Designing a minibinder for a ricin B lectin domain

The binder covers a surface of strands and loops on a ricin B lectin domain-containing protein from Polyporaceae, where nonpolar side chains lie among polar and charged ones. Every structure and effect on binding described here is a presumably reasonable guess by a structure prediction model, and none has been measured.

Target, possibly one domain of the full protein: MKTFFAVLATALTAASYVEAAIPNNTPLHINSHLDSGLALTLANNVPTAFLLVDSPGSSTPSDLSLFNLTAGEQYGQIFHDDLCITANGVTPGNALVVDTCSDDPAQLWWMAESRLTIQNADNNCITLCDEALRAVVLLEACNITIADRQEWKTFVAITRPDL

Starting binder, 66 residues: MSLAAIAMELAREFDLTDPEVGARIEAALEELAEEHGVDLSRGEGFSRIYRVAEENAEDFLARVRR

Structure prediction before any mutation:
């Protein structure tokens, strides 16, 4: 008569997937909803590096596709170490870089499971331009006609030591 | 040329994840900053240097390609 408990435990595990709000200060892979093989990635672990897409990393401390949200689903920073995703100017068509985390409003983003966009206060969205490894991503006006290229999913990373 | 266009051109020409490429880009920005009187140790210095790079895109790209 214990088989019902095993089934119930499986169902509870599945339900936890459905409820997950995006946590704050938790390592995440941020993958294109259009192509889950493309994750937001720093080109290099230095200020000024471009933000690009690449295969999701191995969830080690050196994995440049790991990001944290300072405020979870609230308006906040998206960071790796002390580097924050930064719009180089707030207008559409600008490059996205990482820069030392600061009070600069160009480092403030809003992302939620219910919305999937990563957008700033001026309604501009992080946008996948090319579905190619190591393609840069750009800031573009949030636009329903290109929504697939502006939608991202988070996955909590189980971190492990570098190899 | 916009920084986005510069970034896309560099991404097509180089592997931007190569640390040596990243170091060349950083060095090019530092050289351009010195030449144009931009102090990168201040927070506003980085926003100014990207603007300088856009206004001097051929010079910036030439420095990265050295």
């Amino acid at each position: 008569m214990k088989t019902f408990f095993a089934v119930l435990a499986t169902a509870l595990t599945a339900a936890s997937y459905v409820e997950a709000a995006i946590p704050n200060n938790t390592p995440l892979h941020i993958n294109s909803h259009l192509d889950s093989g493309l994750a937001l990635t720093l080109a290099n672990n230095v200020p000024t590096a471009f933000l690009l897409v690449d295969s999701p990393g191995s969830s080690t401390p050196s994995d440049l596709s790991l990001f944290n949200l300072t405020a979870g689903e609230q308006y906040g920073q998206i960071f790796h170490d002390d580097l924050c995703i930064t719009a180089n100017g707030v207008t559409p068509g600008n490059a996205l870089v990482v820069d030392t985390c600061s009070d600069d409003p160009a480092q403030l983003w809003w992302m939620a499971e219910s919305r999937l966009t990563i957008q700033n206060a001026d309604n501009n969205c992080i946008t996948l331009c090319d579905e190619a490894l190591r393609a840069v991503v750009l800031l573009e006006a949030c636009n329903i006609t290109i929504a697939d290229r502006q939608e991202w999913k988070t996955f909590v990373a189980i971190t492990r030591p570098d190899l | 040329m916009s920084l986005a266009a510069i970034a896309m051109e560099l991404a097509r020409e180089f592997d931007l994840t190569d640390p040596e490429v990243g170091a060349r880009i950083e060095a090019a920005l530092e050289e351009l900053a010195e030449e144009h009187g931009v102090d990168l140790s201040r927070g506003e210095g980085f926003s100014r240097i990207y603007r300088v790079a856009e206004e001097n895109a051929e010079d910036f790209l030439a420095r990265v390609r050295r």

In the starting complex, binder helix 1 lies against target F50, A95, V136 and L138. The following loop reaches target L52 and R134, while helices 2 and 3 meet the region around target T48. All substitutions are in the binder. Each variant is made from, and compared with, the best design so far, called the parent.

Problem. How does A7F+I25Q, in helices 1 and 2, compare with the starting design?

Solution. It ranks far lower. Binder A7 rests against target F50 and V136, while I25 has no lasting contact with the target. The model cannot place the variant reliably. Phenylalanine may be too large for the alanine's space, though a polar residue at 25 could also disturb the binder's fold.

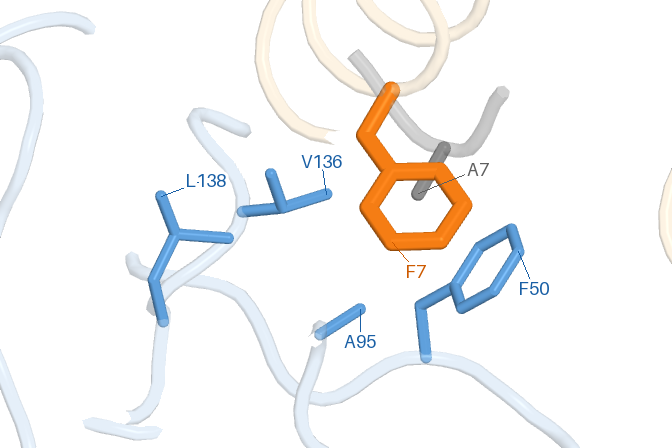
A7F beside target F50, A95, V136 and L138, with the old side chain gray, the new one orange and the target's residues blue. Only one of the repeated predictions is pictured each time, with dashes for its possible hydrogen bonds; the text goes by what most predictions agree on, which may be fewer bonds.

Problem. What happens with L16R+D18E, both in the loop after helix 1?

Solution. The calculation strongly disfavors it. Binder L16 makes a nonpolar contact with target L52, D18 makes no regular contact, and the variant's position is uncertain. Arginine plausibly suits the leucine surface poorly, especially with the positive target R134 nearby, but D18E may contribute.

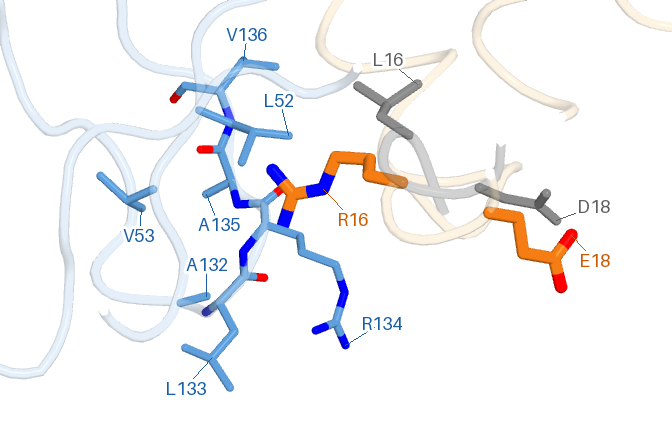
L16R+D18E laid onto the parent's pose, near target L52, R134 and V136.

Problem. E34R reverses a charge in helix 2. What is the effect?

Solution. The variant ranks about level with the parent, which is retained. Neither side chain holds a contact with the target, so the charge probably matters little here. A hydrogen bond appears elsewhere, between the backbone of binder L16 and target N44, without a clear benefit.

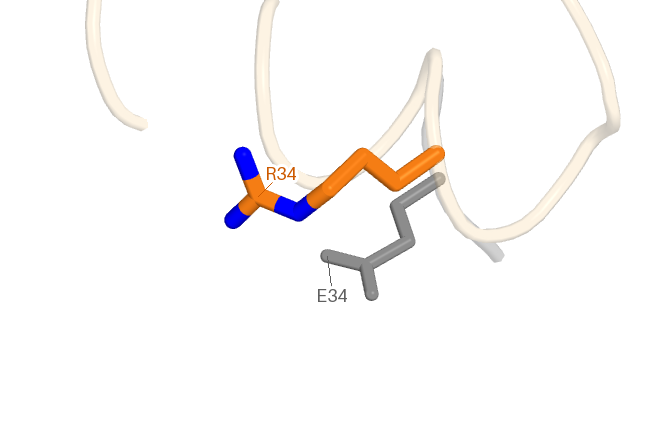
E34R, with no target residue close enough to be drawn.

Problem. How does M8L+F46Y, in helices 1 and 3, fare?

Solution. It outperforms the parent in silico and replaces it. Binder M8 only grazes target V136 and L138, whereas L8 packs against both and against C129. Binder Y46 keeps the phenylalanine's contacts with target P47 and T48 but loses D99. Elsewhere, binder A4 gains target A95, E54 hydrogen-bonds to target N88, and A7 loses target V136. Branched leucine may fit this nonpolar patch better than methionine, although the gain belongs to the pair.

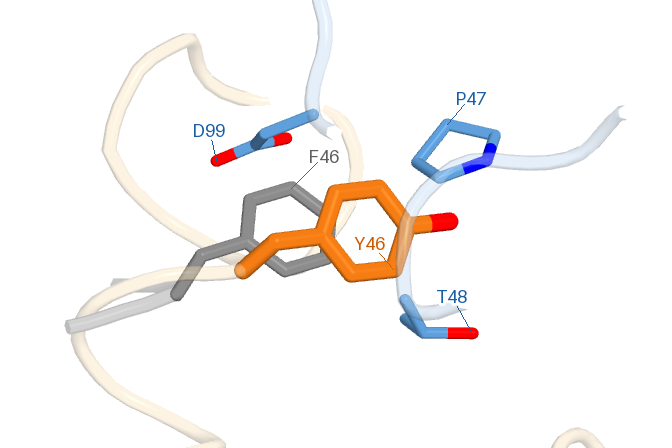
F46Y beside target P47, T48 and D99.

Problem. What does A4V+Y46H, again in helices 1 and 3, do to the new parent?

Solution. The variant is expected to be a weaker binder. Binder V4 adds target G93 to the alanine's contacts with N94, A95 and L138, but binder L8 loses L138. Binder H46 hydrogen-bonds to target D99 and keeps T48 while giving up P47. Valine may shift helix 1, or the smaller ring may cover the proline less well, and either could outweigh the new bond.

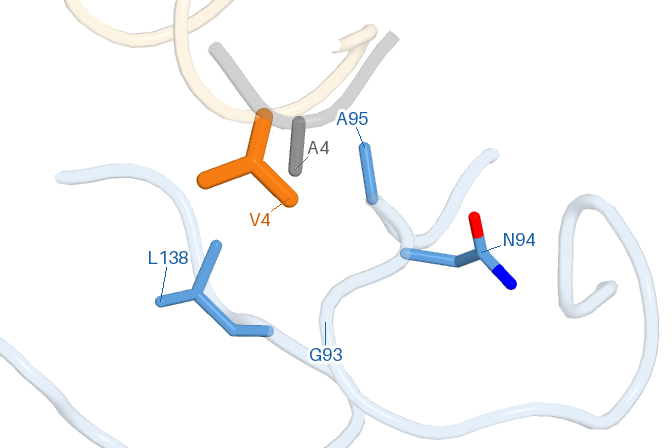
A4V beside target G93, N94, A95 and L138.

Problem. Both substitutions in L3V+A7K fall in helix 1. How does it rank?

Solution. It ranks much lower, and no dependable binding pose emerges. In the parent, binder L3 touches target F50, N88 and A95, and A7 touches F50. Valine shortens the first side chain, while lysine brings length and charge against an aromatic ring. Either could spoil the fit.

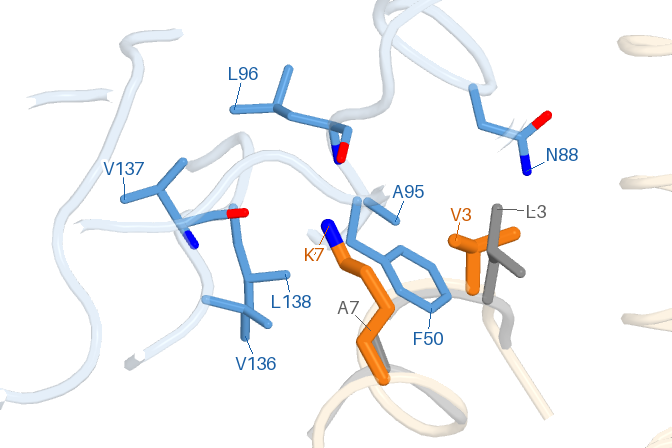
L3V+A7K laid onto the parent's pose, near target F50, N88, A95 and V136.

Problem. What follows from L3N+D15S, in helix 1 and the adjoining loop?

Solution. The variant is far inferior by the score, and its placement is unresolved. Asparagine puts a polar amide where binder L3 meets target F50, N88 and A95. Serine removes the charge that lets binder D15 form a salt bridge with target R134. Both losses look costly, but their shares are unknown.

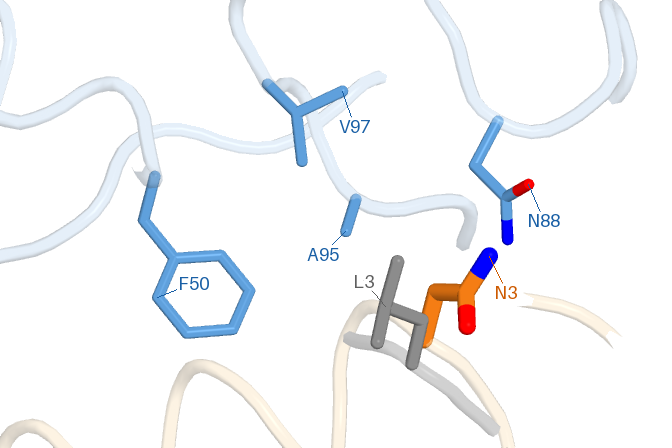
L3N laid onto the parent's pose, near target F50, N88, A95 and V97.

Problem. How does L8P+L29F, in helices 1 and 2, compare?

Solution. It underperforms badly in silico, with no convincing pose. Binder L8 lies on target C129, V136 and L138, and L29 on target T48. Proline lacks the backbone NH needed for helical hydrogen bonding, making it the likelier culprit. The result says little about phenylalanine at 29.

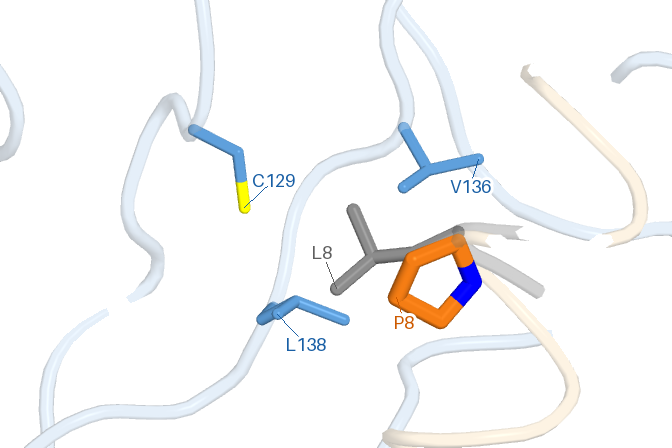
L8P laid onto the parent's pose, near target C129, V136 and L138.

Problem. What is the effect of E26W alone, in helix 2?

Solution. A much weaker binder is predicted. Binder E26 just brushes target V46, and with tryptophan the model no longer settles on an arrangement. A broad, rigid ring may be hard to accommodate beside this part of the target.

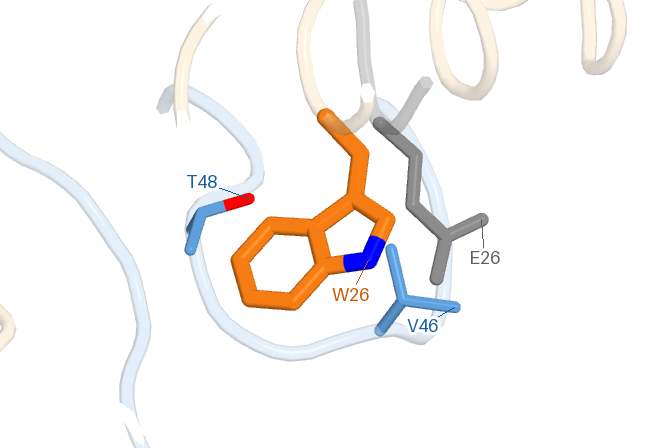
E26W beside target V46 and T48.

Problem. How does E26R+R51Y, in helices 2 and 3, fare?

Solution. The calculation favors it, and it becomes the parent. Binder R26 hydrogen-bonds to the backbone of target P47, while position 51 has no persistent contact before or after. Binder A7 regains target V136, although A4 loses target A95 and L8 loses target C129 and L138. Arginine is flexible and can donate to a backbone carbonyl, which glutamate normally cannot. That may explain the gain, though it is not tested alone.

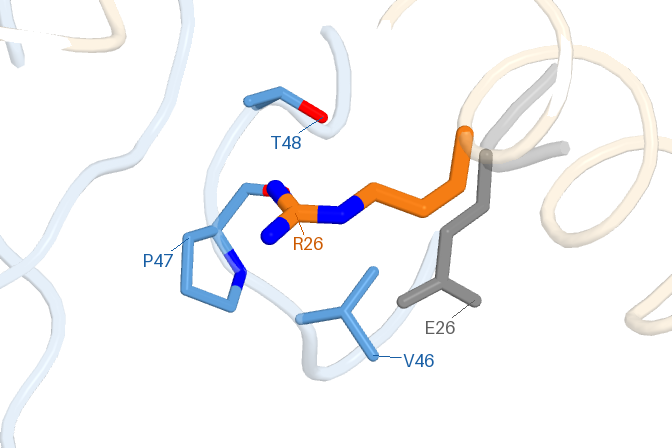
E26R beside target V46, P47 and T48.

Problem. What does L29Y do, one turn farther along helix 2?

Solution. The variant ranks higher and is carried forward. Binder Y29 sits on target T48, as the leucine does. Binder Y50 now packs against target D99 and hydrogen-bonds to it, giving up a bond to the T48 backbone, and binder L10 loses target F50. The benefit may therefore be indirect, with the ring adjusting how helix 3 meets the target.

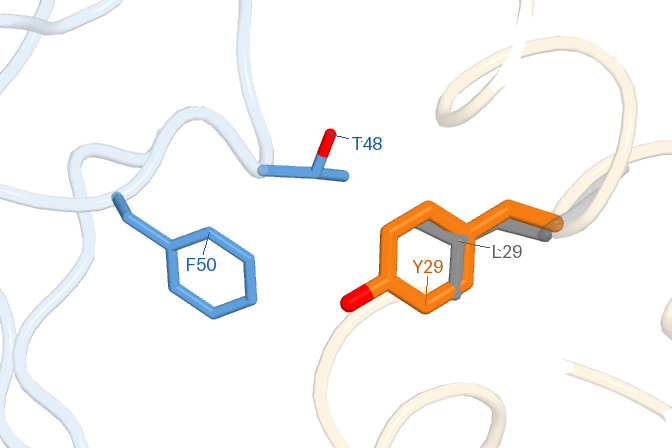
L29Y beside target T48 and F50.

Problem. How does A4I, near the start of helix 1, compare?

Solution. It is heavily disfavored by the calculation. Binder A4 fits against target A95 and L138, and isoleucine leaves the complex without a reliable pose. Together with the earlier decline of the variant containing A4V, this suggests little room for a branched side chain.

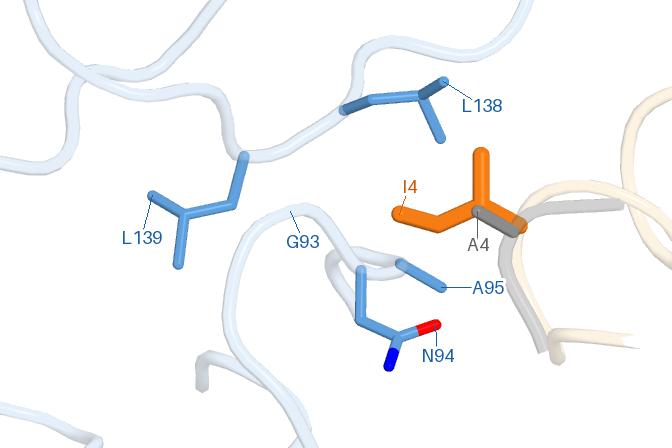
A4I laid onto the parent's pose, near target G93, N94, A95 and L138.

Problem. What happens with L16W, in the loop?

Solution. The variant ranks far below the parent. Binder L16 leans on target L52, but the model cannot confidently dock the tryptophan version. Since tryptophan is also hydrophobic, size and shape seem to matter here, which also fits the earlier result with arginine.

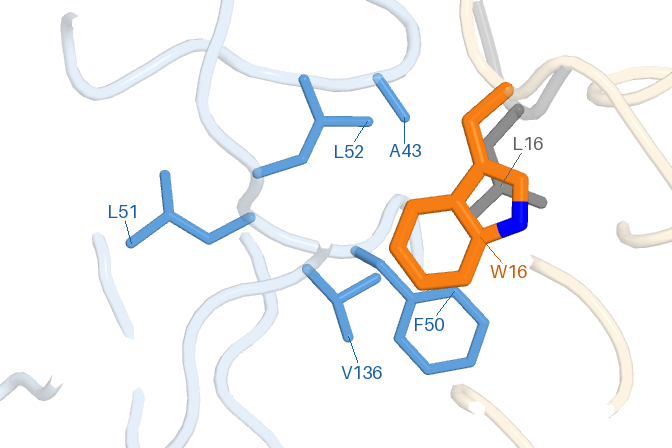
L16W laid onto the parent's pose, near target A43, F50, L52 and V136.

Problem. L3I+Y46I places isoleucine in helices 1 and 3. How does it fare?

Solution. It is expected to bind much more weakly, and its pose is in doubt. In this parent, binder L3 contacts target F50, N88 and A95, and Y46 covers target P47, T48 and D99. Isoleucine branches closer to the backbone than leucine and lacks tyrosine's flat face, so either site could suffer.

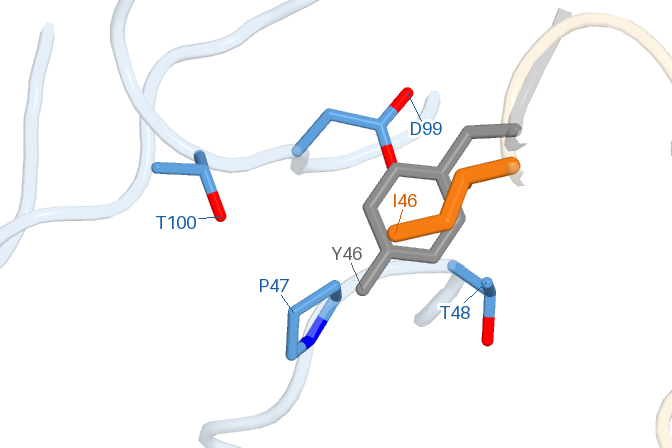
Y46I laid onto the parent's pose, near target P47, T48, D99 and T100.

Problem. What results from A7Y+L8F, two neighboring aromatic residues in helix 1?

Solution. The variant is markedly inferior by the score. Binder Y7 keeps target F50 and V136, adds L52 and A135, and hydrogen-bonds to the backbone of R134 and V136. However, binder F8 loses the leucine's hold on target V136 and L138, and binder T17 leaves target L52. The rings may displace their surroundings, so new contacts at one position need not improve the whole interface.

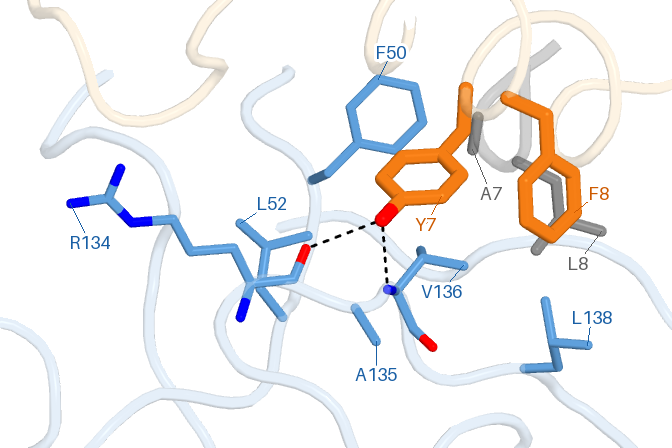
A7Y+L8F beside target F50, L52, R134, A135, V136 and L138.

Problem. How does R26Y+Y29W, in helix 2, rank?

Solution. It underperforms by a wide margin in silico and has no trustworthy pose. In this parent's model, binder R26 only skims target V46 and P47, while Y29 rests on target T48. A ring at 26 recalls E26W, but the larger ring at 29 may also crowd the site.

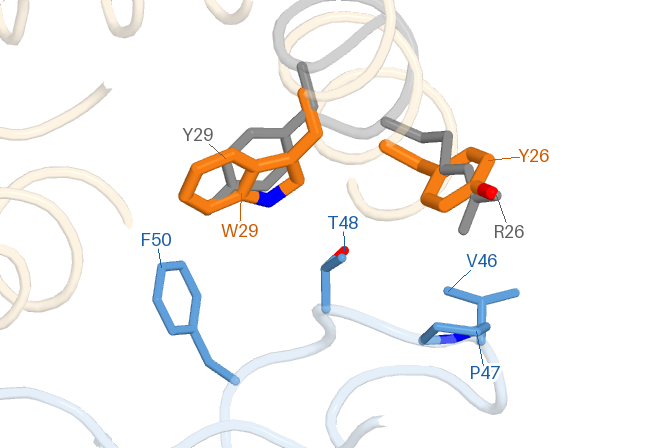
R26Y+Y29W beside target V46, P47, T48 and F50.

Problem. A7V+V21I modestly enlarges residues in helices 1 and 2. What is the outcome?

Solution. The calculation strongly disfavors the pair and leaves its placement uncertain. Binder A7 nestles against target F50 and V136, whereas V21 has no stable contact with the target. Even valine may be too bulky at 7, although an effect of I21 on the fold remains possible.

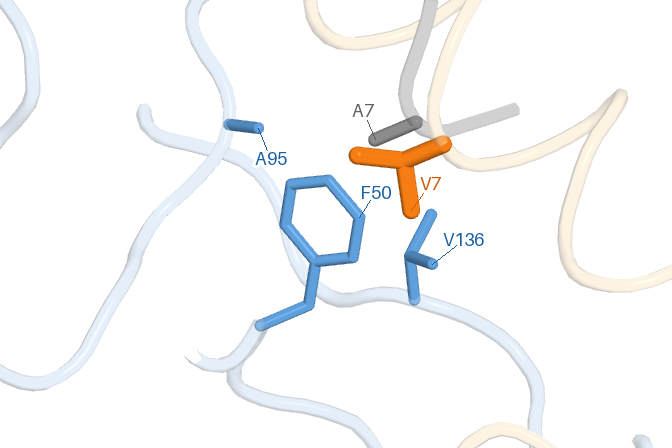
A7V beside target F50, A95 and V136.

Problem. Y51R+A57S restores the original arginine in helix 3 and puts serine in helix 4. How does it compare?

Solution. It is superior by the score and becomes the parent. Binder Y51, which by now touches target V90, gives way to an arginine with no sustained contact, and position 57 has none in either form. The contacts do not explain the gain. It does suggest that Y51 is dispensable, making R26 the likelier source of their earlier joint improvement.

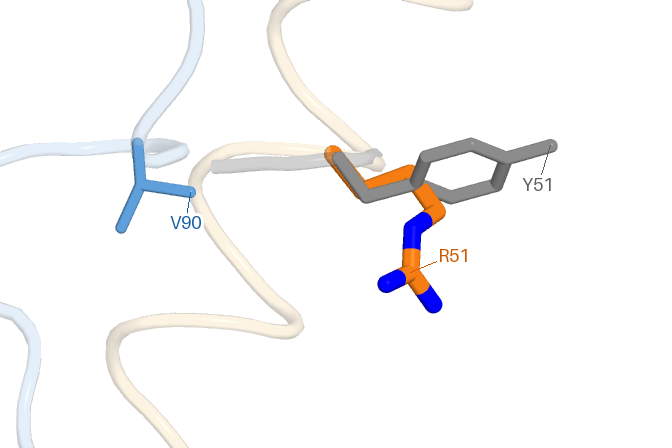
Y51R beside target V90.

Problem. What does A7I do on its own, in helix 1?

Solution. The variant ranks far lower. The contacts of binder A7 with target F50 and V136 give way to a complex the model cannot define with confidence. With no accompanying substitution, this is the clearest evidence that position 7 needs to stay small.

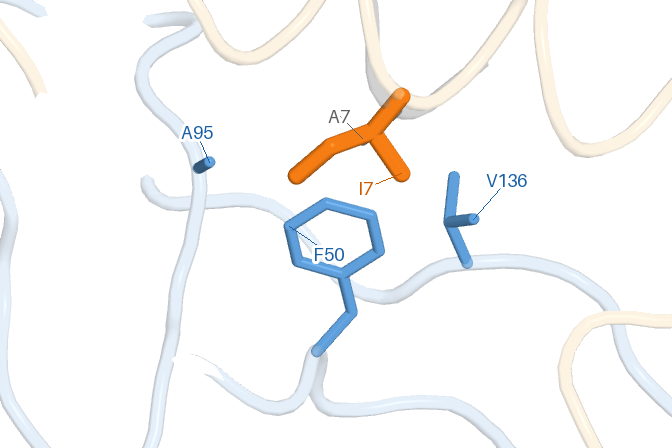
A7I beside target F50, A95 and V136.

The best design overall is the Y51R+A57S variant, which carries M8L+E26R+L29Y+F46Y+A57S relative to the start. It ranks far higher than the starting design, and its interface is predicted with confidence.

Final binder: MSLAAIALELAREFDLTDPEVGARIRAAYEELAEEHGVDLSRGEGYSRIYRVAEENSEDFLARVRR

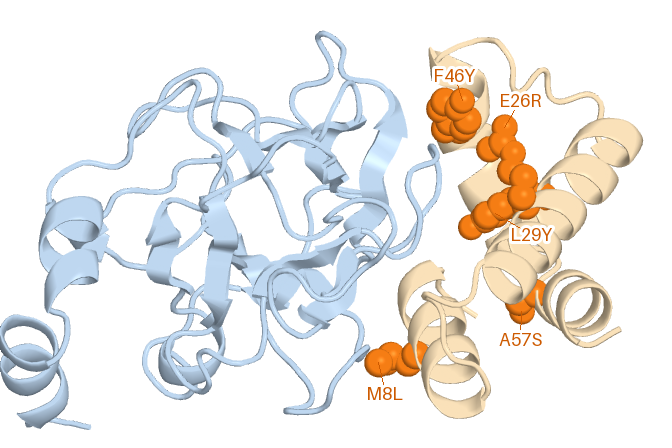
The final complex, with the target pale blue, the binder pale orange and side chains that differ from the start as orange spheres.

The predictions favor a closely fitting helix 1, with alanine at binder position 4 against target N94, A95 and L138, and alanine at 7 against target F50 and V136. Leucines flank them, at 3 on target F50, N88 and A95, and at 8 on target V136 and L138, though the evidence for these comes from paired substitutions. In the loop, the favored designs keep binder L16 and T17 on target L52, and D15 paired with target R134.

Around target P47, T48 and D99, the predictions favor tyrosines at binder positions 29, 46 and 50, with Y50 hydrogen-bonding to D99. They also appear to favor a flexible hydrogen-bond donor, arginine, at 26, and the best design has binder E54 bonded to target N88. The clearest things to avoid are isoleucine at 4 or 7 and tryptophan at 16 or 26, each sharply disfavored on its own. Paired substitutions also caution against other enlargements at 4 and 7, proline in helix 1, and giving up L3, D15 or the six-membered ring at 46.